# Side-chain replacements in a nanobody against a Tylenchomorpha glutaredoxin domain

A loop glutamate, right beside a cysteine, was the landmark of this site on a glutaredoxin domain-containing protein from Tylenchomorpha. All structures and binding effects described here were computed, not measured.

Target sequence: MGAAESKLSEKVDEKGIKKEIGECPVVIYTKSECGYCKMAKDLLEKERINYREHELGHLQREDPETYQKRVNGLVYITRHKTMPQVFICESFIGGFTELNKLAQEGKLKEEISRSNSSSIYWHHHSSFSNSC

Starting nanobody: QVQLQESGGGLVQPGGSLRLSCAASGFTESESPMYWVRQAPEKGLEWVSVIMAYTGKTYYADSVKGRFTVSRDNAKNTLYLQMNSLKPEDAAQYYCAKYLILGPSDRELVRGQGTQVTVSS

Predicted starting complex, target first:
């Protein structure tokens, strides 16, 4: 009964990934030499949004077994293989394209303002569906 | 089917305390982030707090930080908001809420009917 769960945890670090995405209101997973990862981080920084980055490229070199378990955990949760992977309040938003869409619609601060700082933007917007 | 029902509101004097409850059905509260939001007359919704599903970490609006505490009882599938040192500006209809994820960048906030908190001097 526990054997199947033990074999999954040996290959997939789902629990570790869940802990990480729950430790900060905004979490981004990136890799080395990733243009969209840089664009996503630049966007968050331009908007003055605090975020936690997990850069996985260095793990691939330093601890490939752990790297593979973490990548497997991430794909298990999001069903996506590409980077960056952006989470807002544990909710997978997507990559740069999806993050940029929120920013262009003026909704990015609504999604994370209450979790990122003392700022509350809901008073200034009638839309509720895009809030963190 | 997701349903949320808030209770525990009422009339309190400034400096007083109330504990709000949010009974959930149709989902397990511990498996999603849960929110408290509030709405005063002729104002938009104001975020109050969130409790993260994976870690249980809590975050609060600056206006309530140090005075309000969100918690949950997984056995009862119930979310709580302990409100201490209440101020007149805390008077509002309070809602618990969660997001339904409809797709990437597409989510809908679901809330109950709310419970009224009135703070009178």
């Amino acid at each position: 009964m526990g054997a199947a769960e033990s074999k999954l945890s040996e290959k997939v670090d789902e629990k570790g990934i869940k802990k990480e995405i729950g430790e900060c209101p905004v979490v981004i997973y990136t890799k080395s030499e990733c243009g969209y990862c840089k664009m996503a981080k630049d966007l968050l920084e331009k908007e003055r949004i605090n975020y936690r980055e997990h850069e996985l490229g260095h793990l691939q070199r330093e601890d490939p077994e752990t790297y593979q378990k973490r990548v497997n955990g991430l794909v298990y949760i999001t069903r996506h293989k590409t980077m960056p992977q952006v989470f807002i309040c544990e909710s997978f938003i997507g990559g740069f394209t999806e993050l940029n869409k929120l920013a262009q619609e003026g909704k990015l601060k609504e999604e994370i303002s209450r979790s990122n700082s003392s700022s509350i933007y809901w008073h200034h917007h009638s839309s509720f569906s895009n809030s963190c | 089917q997701v349903q949320l029902q808030e209770s525990g509101g009422g009339l309190v004097q400034p400096g007083g305390s109330l504990r709000l409850s949010c009974a959930a059905s149709g989902f397990t509260e511990s498996e999603s982030p849960m929110y408290w939001v509030r709405q005063a007359p002729e104002k938009g919704l104001e975020w109050v707090s969130v409790i993260m599903a994976y870690t249980g970490k809590t975050y609060y609006a600056d206006s309530v930080k140090g005075r309000f505490t969100v918690s949950r009882d997984n056995a009862k599938n119930t979310l709580y908001l302990q409100m201490n040192s209440l101020k007149p500006e805390d008077a509002a209809q309070y809602y618990c809420a969660k997001y339904l994820i409809l797709g990437p960048s597409d989510r809908e906030l679901v809330r109950g009917q709310g419970t009224q908190v009135t703070v009178s001097s």

Numbering runs sequentially along each chain and follows no antibody scheme. That glutamate, target Glu90, was surrounded by binder Pro33 from CDR1 and Met52, Ala53 and Tyr54 from CDR2. CDR2 also lay against the target helix carrying Lys18 to Glu23, while CDR3 reached target Glu111. Each step was compared with the template, meaning the best design up to that point.

## 1. R107K

With R107K in CDR3, the nanobody was predicted to bind less strongly. Arg107 had formed a salt bridge with target Glu111, and the lysine variant could not be placed reliably. Lysine keeps the charge, so arginine's reach or its broad guanidinium group may have mattered.

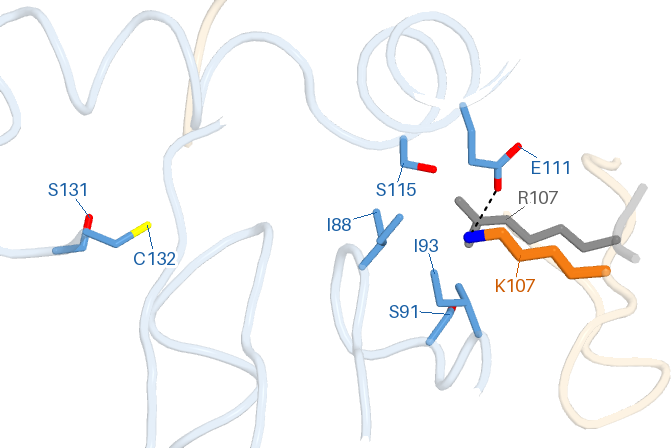
R107K is shown near target Ser91, Ile93 and Glu111, with the old side chain gray, the new one orange and target residues blue. The close-ups each come from a single predicted structure, whose polar contacts are dashed; a bond that most other predictions lack is treated as absent in the text.

## 2. Y54A

Making Y54A in CDR2 would probably compromise binding, according to the prediction. Tyr54 had rested against target Lys18, Ile21 and Glu90, with its backbone hydrogen-bonded to Glu90. The variant had no dependable pose, plausibly because a methyl group could not cover the same surface.

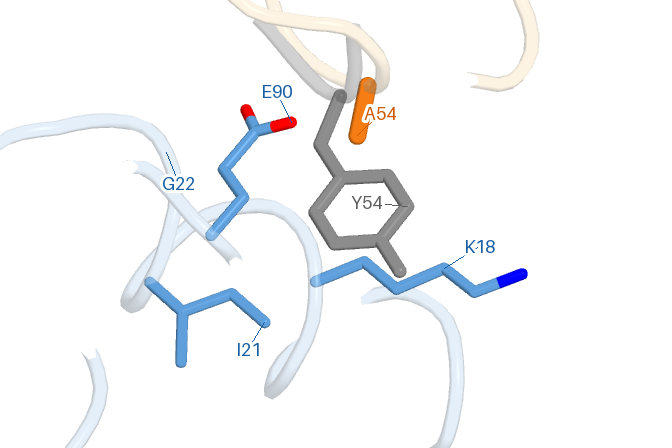
Y54A is overlaid on the template's pose beside target Lys18, Ile21 and Glu90.

## 3. T55S

CDR2 was changed by T55S, and what followed was impaired predicted binding. Thr55 had touched target Lys19 and Gly22 and hydrogen-bonded to the Gly22 backbone. Serine retained a hydroxyl but gave no convincing complex, suggesting that threonine's methyl group supplied packing or oriented that bond.

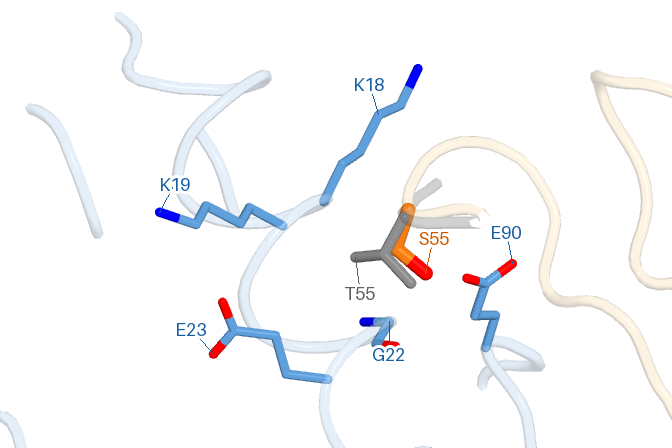
T55S is overlaid on the template's pose near target Lys19, Gly22 and Glu23.

## 4. Y54L

Edited by Y54L, the binder was expected to hold the target less tightly. No trustworthy arrangement emerged to replace tyrosine's contacts with target Lys18, Ile21 and Glu90. Leucine is sizeable and nonpolar, so hydrophobic bulk alone apparently could not stand in for the flat ring.

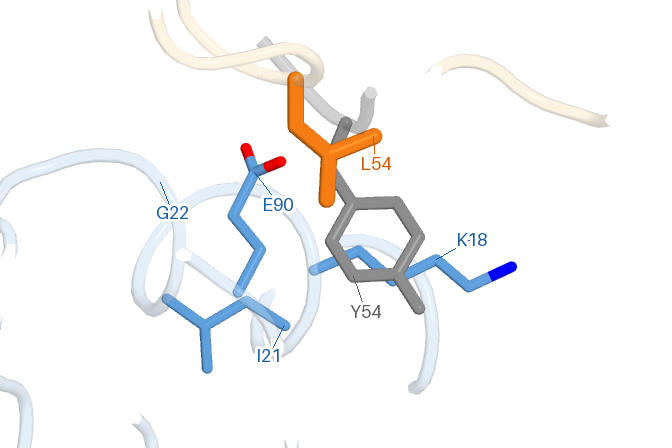
Y54L is shown with target Lys18, Ile21, Gly22 and Glu90.

## 5. Y54V

With Y54V, modelled binding suffered. Valine branches close to the backbone and probably could not span target Lys18, Ile21 and Glu90 as tyrosine had, although the variant's placement was too uncertain to confirm this.

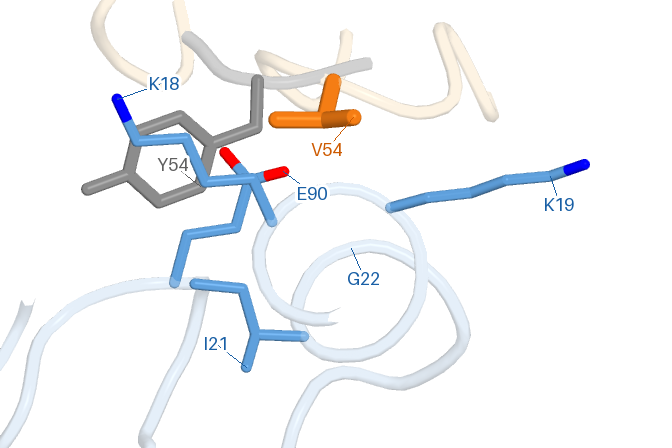
Y54V appears beside target Lys18, Lys19, Ile21 and Glu90.

## 6. T55D

The replacement T55D brought a decline in computed binding, and the pose was unresolved. Thr55 had hydrogen-bonded to the backbone of target Gly22. Charged aspartate cannot donate such a bond and, like serine, lacks the methyl group that may have helped against target Lys19 and Gly22.

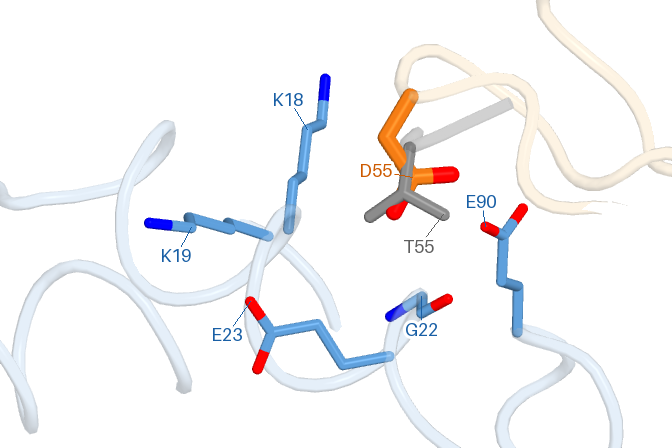
T55D is overlaid on the template's pose near target Lys19, Gly22 and Glu23.

## 7. Y35I/L109F

Carrying Y35I/L109F, the nanobody was predicted to bind more weakly. Tyr35 in CDR1 had only grazed target Cys89, and Leu109 in CDR3 had no consistent partner. The variant lacked a reliable pose, and those sparse contacts did not explain the loss. The starting design remained the template.

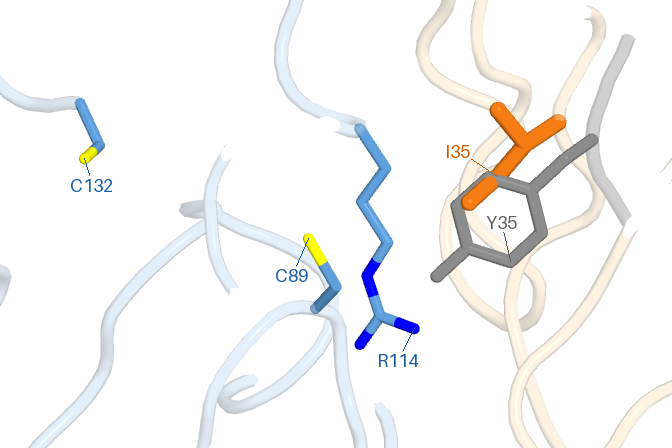
Y35I is shown with target Cys89, Arg114 and Cys132.

## 8. M52L/S105A

Making M52L/S105A would probably improve binding, the prediction indicated. In CDR2, Leu52 kept methionine's contacts with target Cys89 and Glu90 and added Gly22. In CDR3, Ser105 had merely brushed target Ile93, Glu98 and Leu102, whereas Ala105 settled against Glu98. The pose shifted, and binder Arg107 gained a hydrogen bond to target Ser91.

Closer nonpolar packing could have helped at either position, so neither replacement could take the credit alone. Both went into the template.

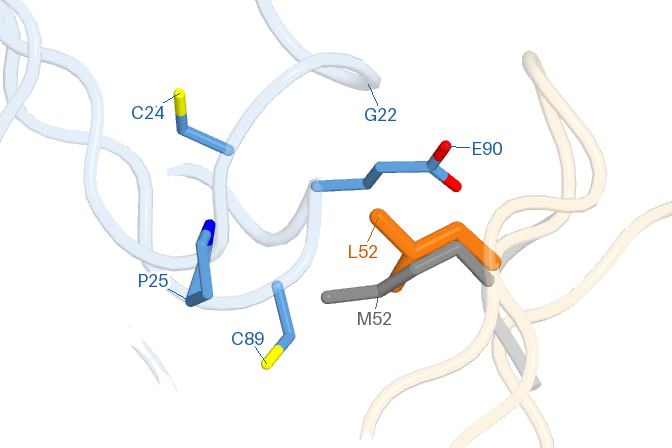
M52L is shown among target Gly22, Cys24, Pro25, Cys89 and Glu90.

## 9. P33Y/R107H

The template was changed by P33Y/R107H, and predicted binding was severely impaired, with no credible pose. Pro33 had leaned on target Glu90, while Arg107 engaged Ser91 and Glu111. Tyrosine may have crowded the Glu90 loop, or the shorter, mostly neutral histidine may have forfeited the salt bridge.

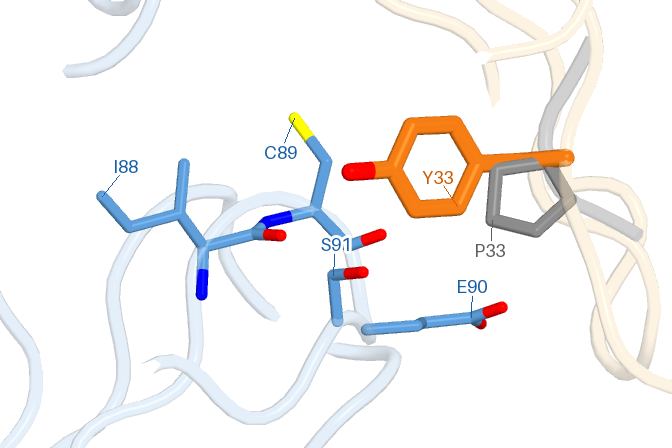
P33Y is overlaid on the template's pose beside target Cys89, Glu90 and Ser91.

## 10. Y35F/Y54D

With Y35F/Y54D, the binder was expected to bind far less strongly, and it could not be positioned with confidence. Tyr35, by now packed against target Cys89, lost only its hydroxyl. Exchanging the Tyr54 ring for a negative charge near target Glu90 looked more disruptive, but the two effects were not separated.

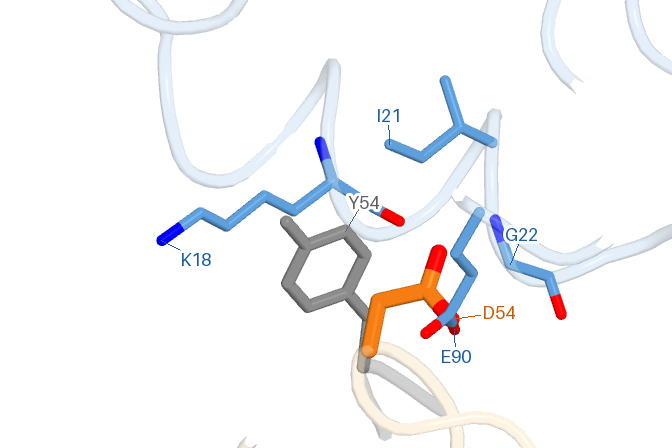
Y54D is overlaid on the template's pose near target Lys18, Ile21 and Glu90.

## 11. Y35I/Y54R

Introducing Y35I/Y54R badly compromised modelled binding and left no clear arrangement. Two aromatic rings disappeared, one from against target Cys89 and one from against Lys18, Ile21 and Glu90. Arginine could in principle pair with Glu90, but might suit Lys18 and Ile21 poorly. Either replacement could have contributed.

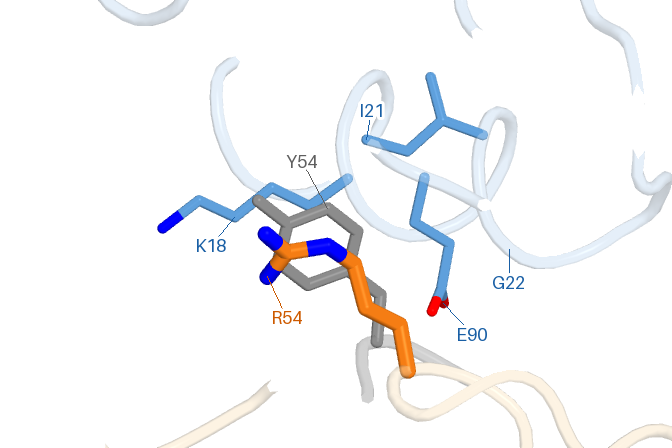
Y54R appears with target Lys18, Ile21, Gly22 and Glu90.

## 12. I101L/R107E

CDR3 received I101L/R107E, and a large drop in computed binding followed, without a settled pose. Ile101 had only skimmed target Ser91, whereas Arg107 had hydrogen-bonded to it and paired with Glu111. Repulsion between Glu107 and target Glu111 was a plausible cause, though the charge reversal was not tested alone.

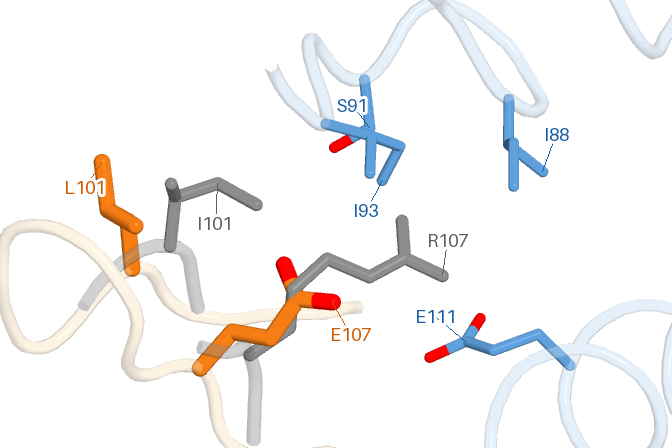
I101L/R107E is overlaid on the template's pose near target Ser91, Ile93 and Glu111.

## 13. Y59H

Edited by Y59H in CDR2, the nanobody was predicted to bind much more weakly. Tyr59 had lain against target Pro25 and hydrogen-bonded to the Glu23 backbone. Histidine gave no dependable complex, perhaps because its smaller, more polar ring could not both cover the proline and reach that backbone.

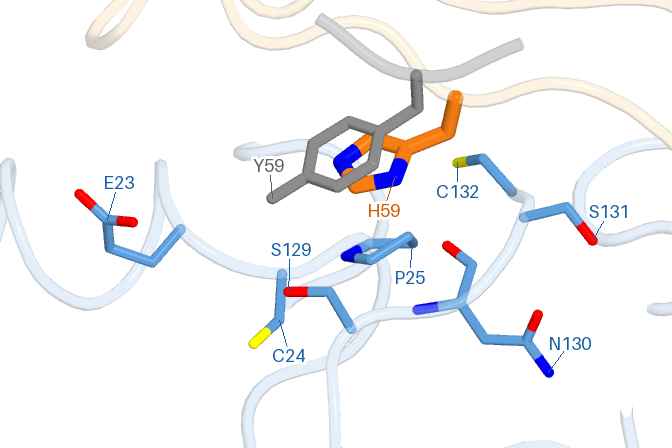
Y59H is shown beside target Glu23, Cys24 and Pro25.

## 14. L52R/A105Y

Making L52R/A105Y would probably damage binding heavily, according to the calculation, which found no secure placement. Leu52 had nestled against target Gly22, Cys89 and Glu90, and Ala105 against Glu98. Burying a charge at the first position or forcing a large ring into the second could each have been costly.

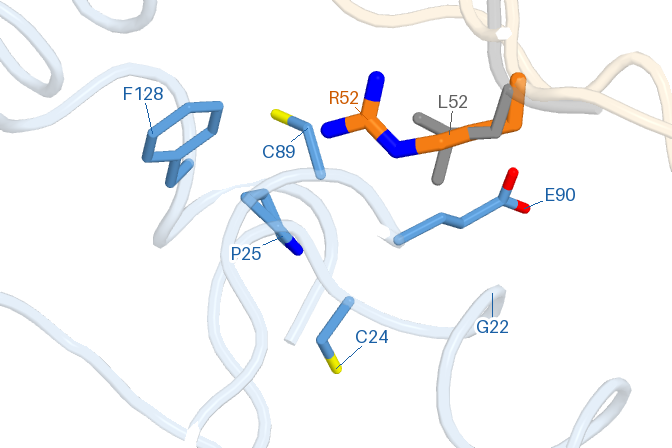
L52R is overlaid on the template's pose among target Gly22, Pro25, Cys89 and Glu90.

## 15. P104L

CDR3 was changed by P104L, and the predicted result was enhanced binding. Pro104 had made no lasting contact, but Leu104 reached target His80, Phe92 and Glu98. As the pose shifted, binder Thr55 gained a backbone hydrogen bond to target Glu90, and Arg107 stopped packing against target Ser91 while keeping its hydrogen bond.

Leucine probably supplied useful hydrophobic contact with Phe92, although removing proline may also have freed the loop. The replacement was carried forward.

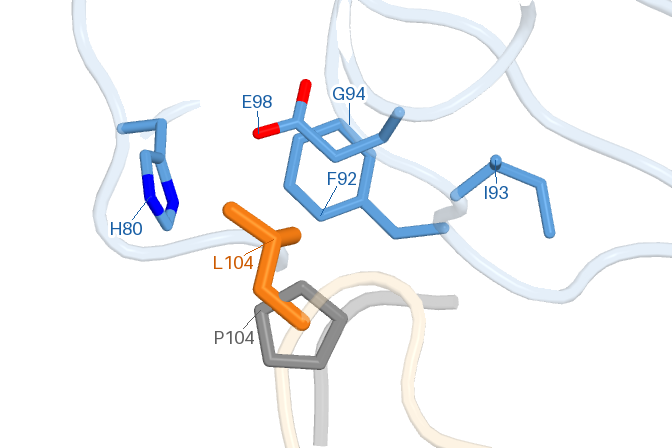
P104L is shown with target His80, Phe92, Gly94 and Glu98.

## 16. L104Q/R107W

With L104Q/R107W, the binder was expected to hold on far less tightly, and its position became uncertain. Glutamine put a polar amide where leucine had met target His80, Phe92 and Glu98. Tryptophan, although hydrophobic enough for target Ile93, which Arg107 had touched, could not reproduce the Glu111 salt bridge. Both changes may have hurt.

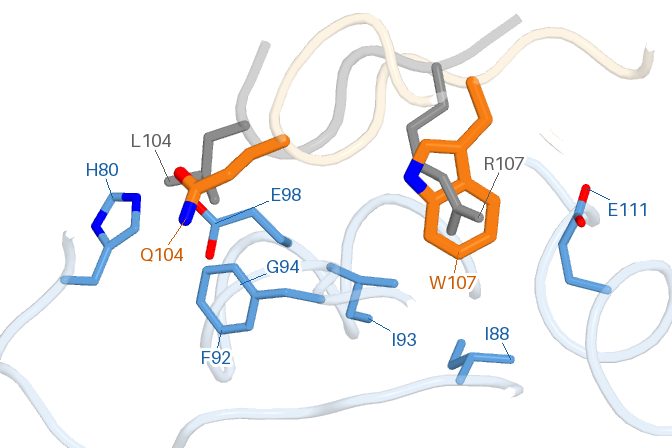
L104Q/R107W appears near target His80, Phe92, Ile93, Glu98 and Glu111.

## 17. L52F

Introducing L52F improved modelled binding. Phe52 retained leucine's contacts with target Gly22, Cys89 and Glu90 and extended to Cys24 and Pro25, suggesting that the ring filled the space between these loops more completely.

The pose moved, giving binder Lys57 a hydrogen bond to the target Glu23 backbone and bringing Tyr59 against target Phe128. In exchange, binder Tyr35 and Val50 lost their packing with target Cys89, as did Tyr99 with target Glu111. Phe52 was kept.

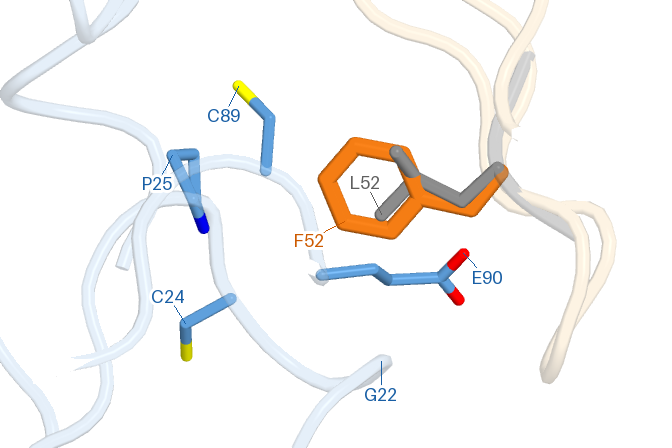
L52F is shown among target Gly22, Cys24, Pro25, Cys89 and Glu90, with the previous binder laid onto the new pose.

## The resulting design and the target's preferences

The best design in the series carried M52F/P104L/S105A relative to the start. Its predicted binding was far better, and its interface was modelled with moderate confidence.

Final nanobody: QVQLQESGGGLVQPGGSLRLSCAASGFTESESPMYWVRQAPEKGLEWVSVIFAYTGKTYYADSVKGRFTVSRDNAKNTLYLQMNSLKPEDAAQYYCAKYLILGLADRELVRGQGTQVTVSS

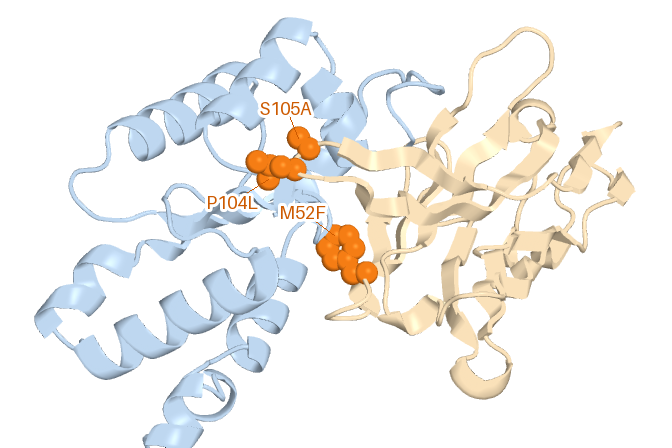
The whole final complex shows the target in pale blue and the binder in pale orange, with the side chains changed by M52F/P104L/S105A as orange spheres.

The predictions favored a binder whose CDR2 gripped both the target's Glu90 loop and the stretch from Lys18 to Pro25. That meant a large hydrophobic residue at binder position 52, with phenylalanine the best tried, plus tyrosine's ring at 54, threonine's hydroxyl and methyl at 55, and tyrosine's reach at 59.

In CDR3, they favored leucine at 104 against target Phe92 and arginine at 107 for target Ser91 and Glu111. A small alanine at 105 fitted beside target Glu98, though its own contribution was never isolated.

The clearest things to avoid were smaller aliphatic residues at 54, serine or aspartate at 55, histidine at 59 and even lysine at 107. On the less direct evidence of paired replacements, the predictions also disfavored charge at 52 or 54, a polar side chain at 104, and loss of the positive charge facing target Glu111.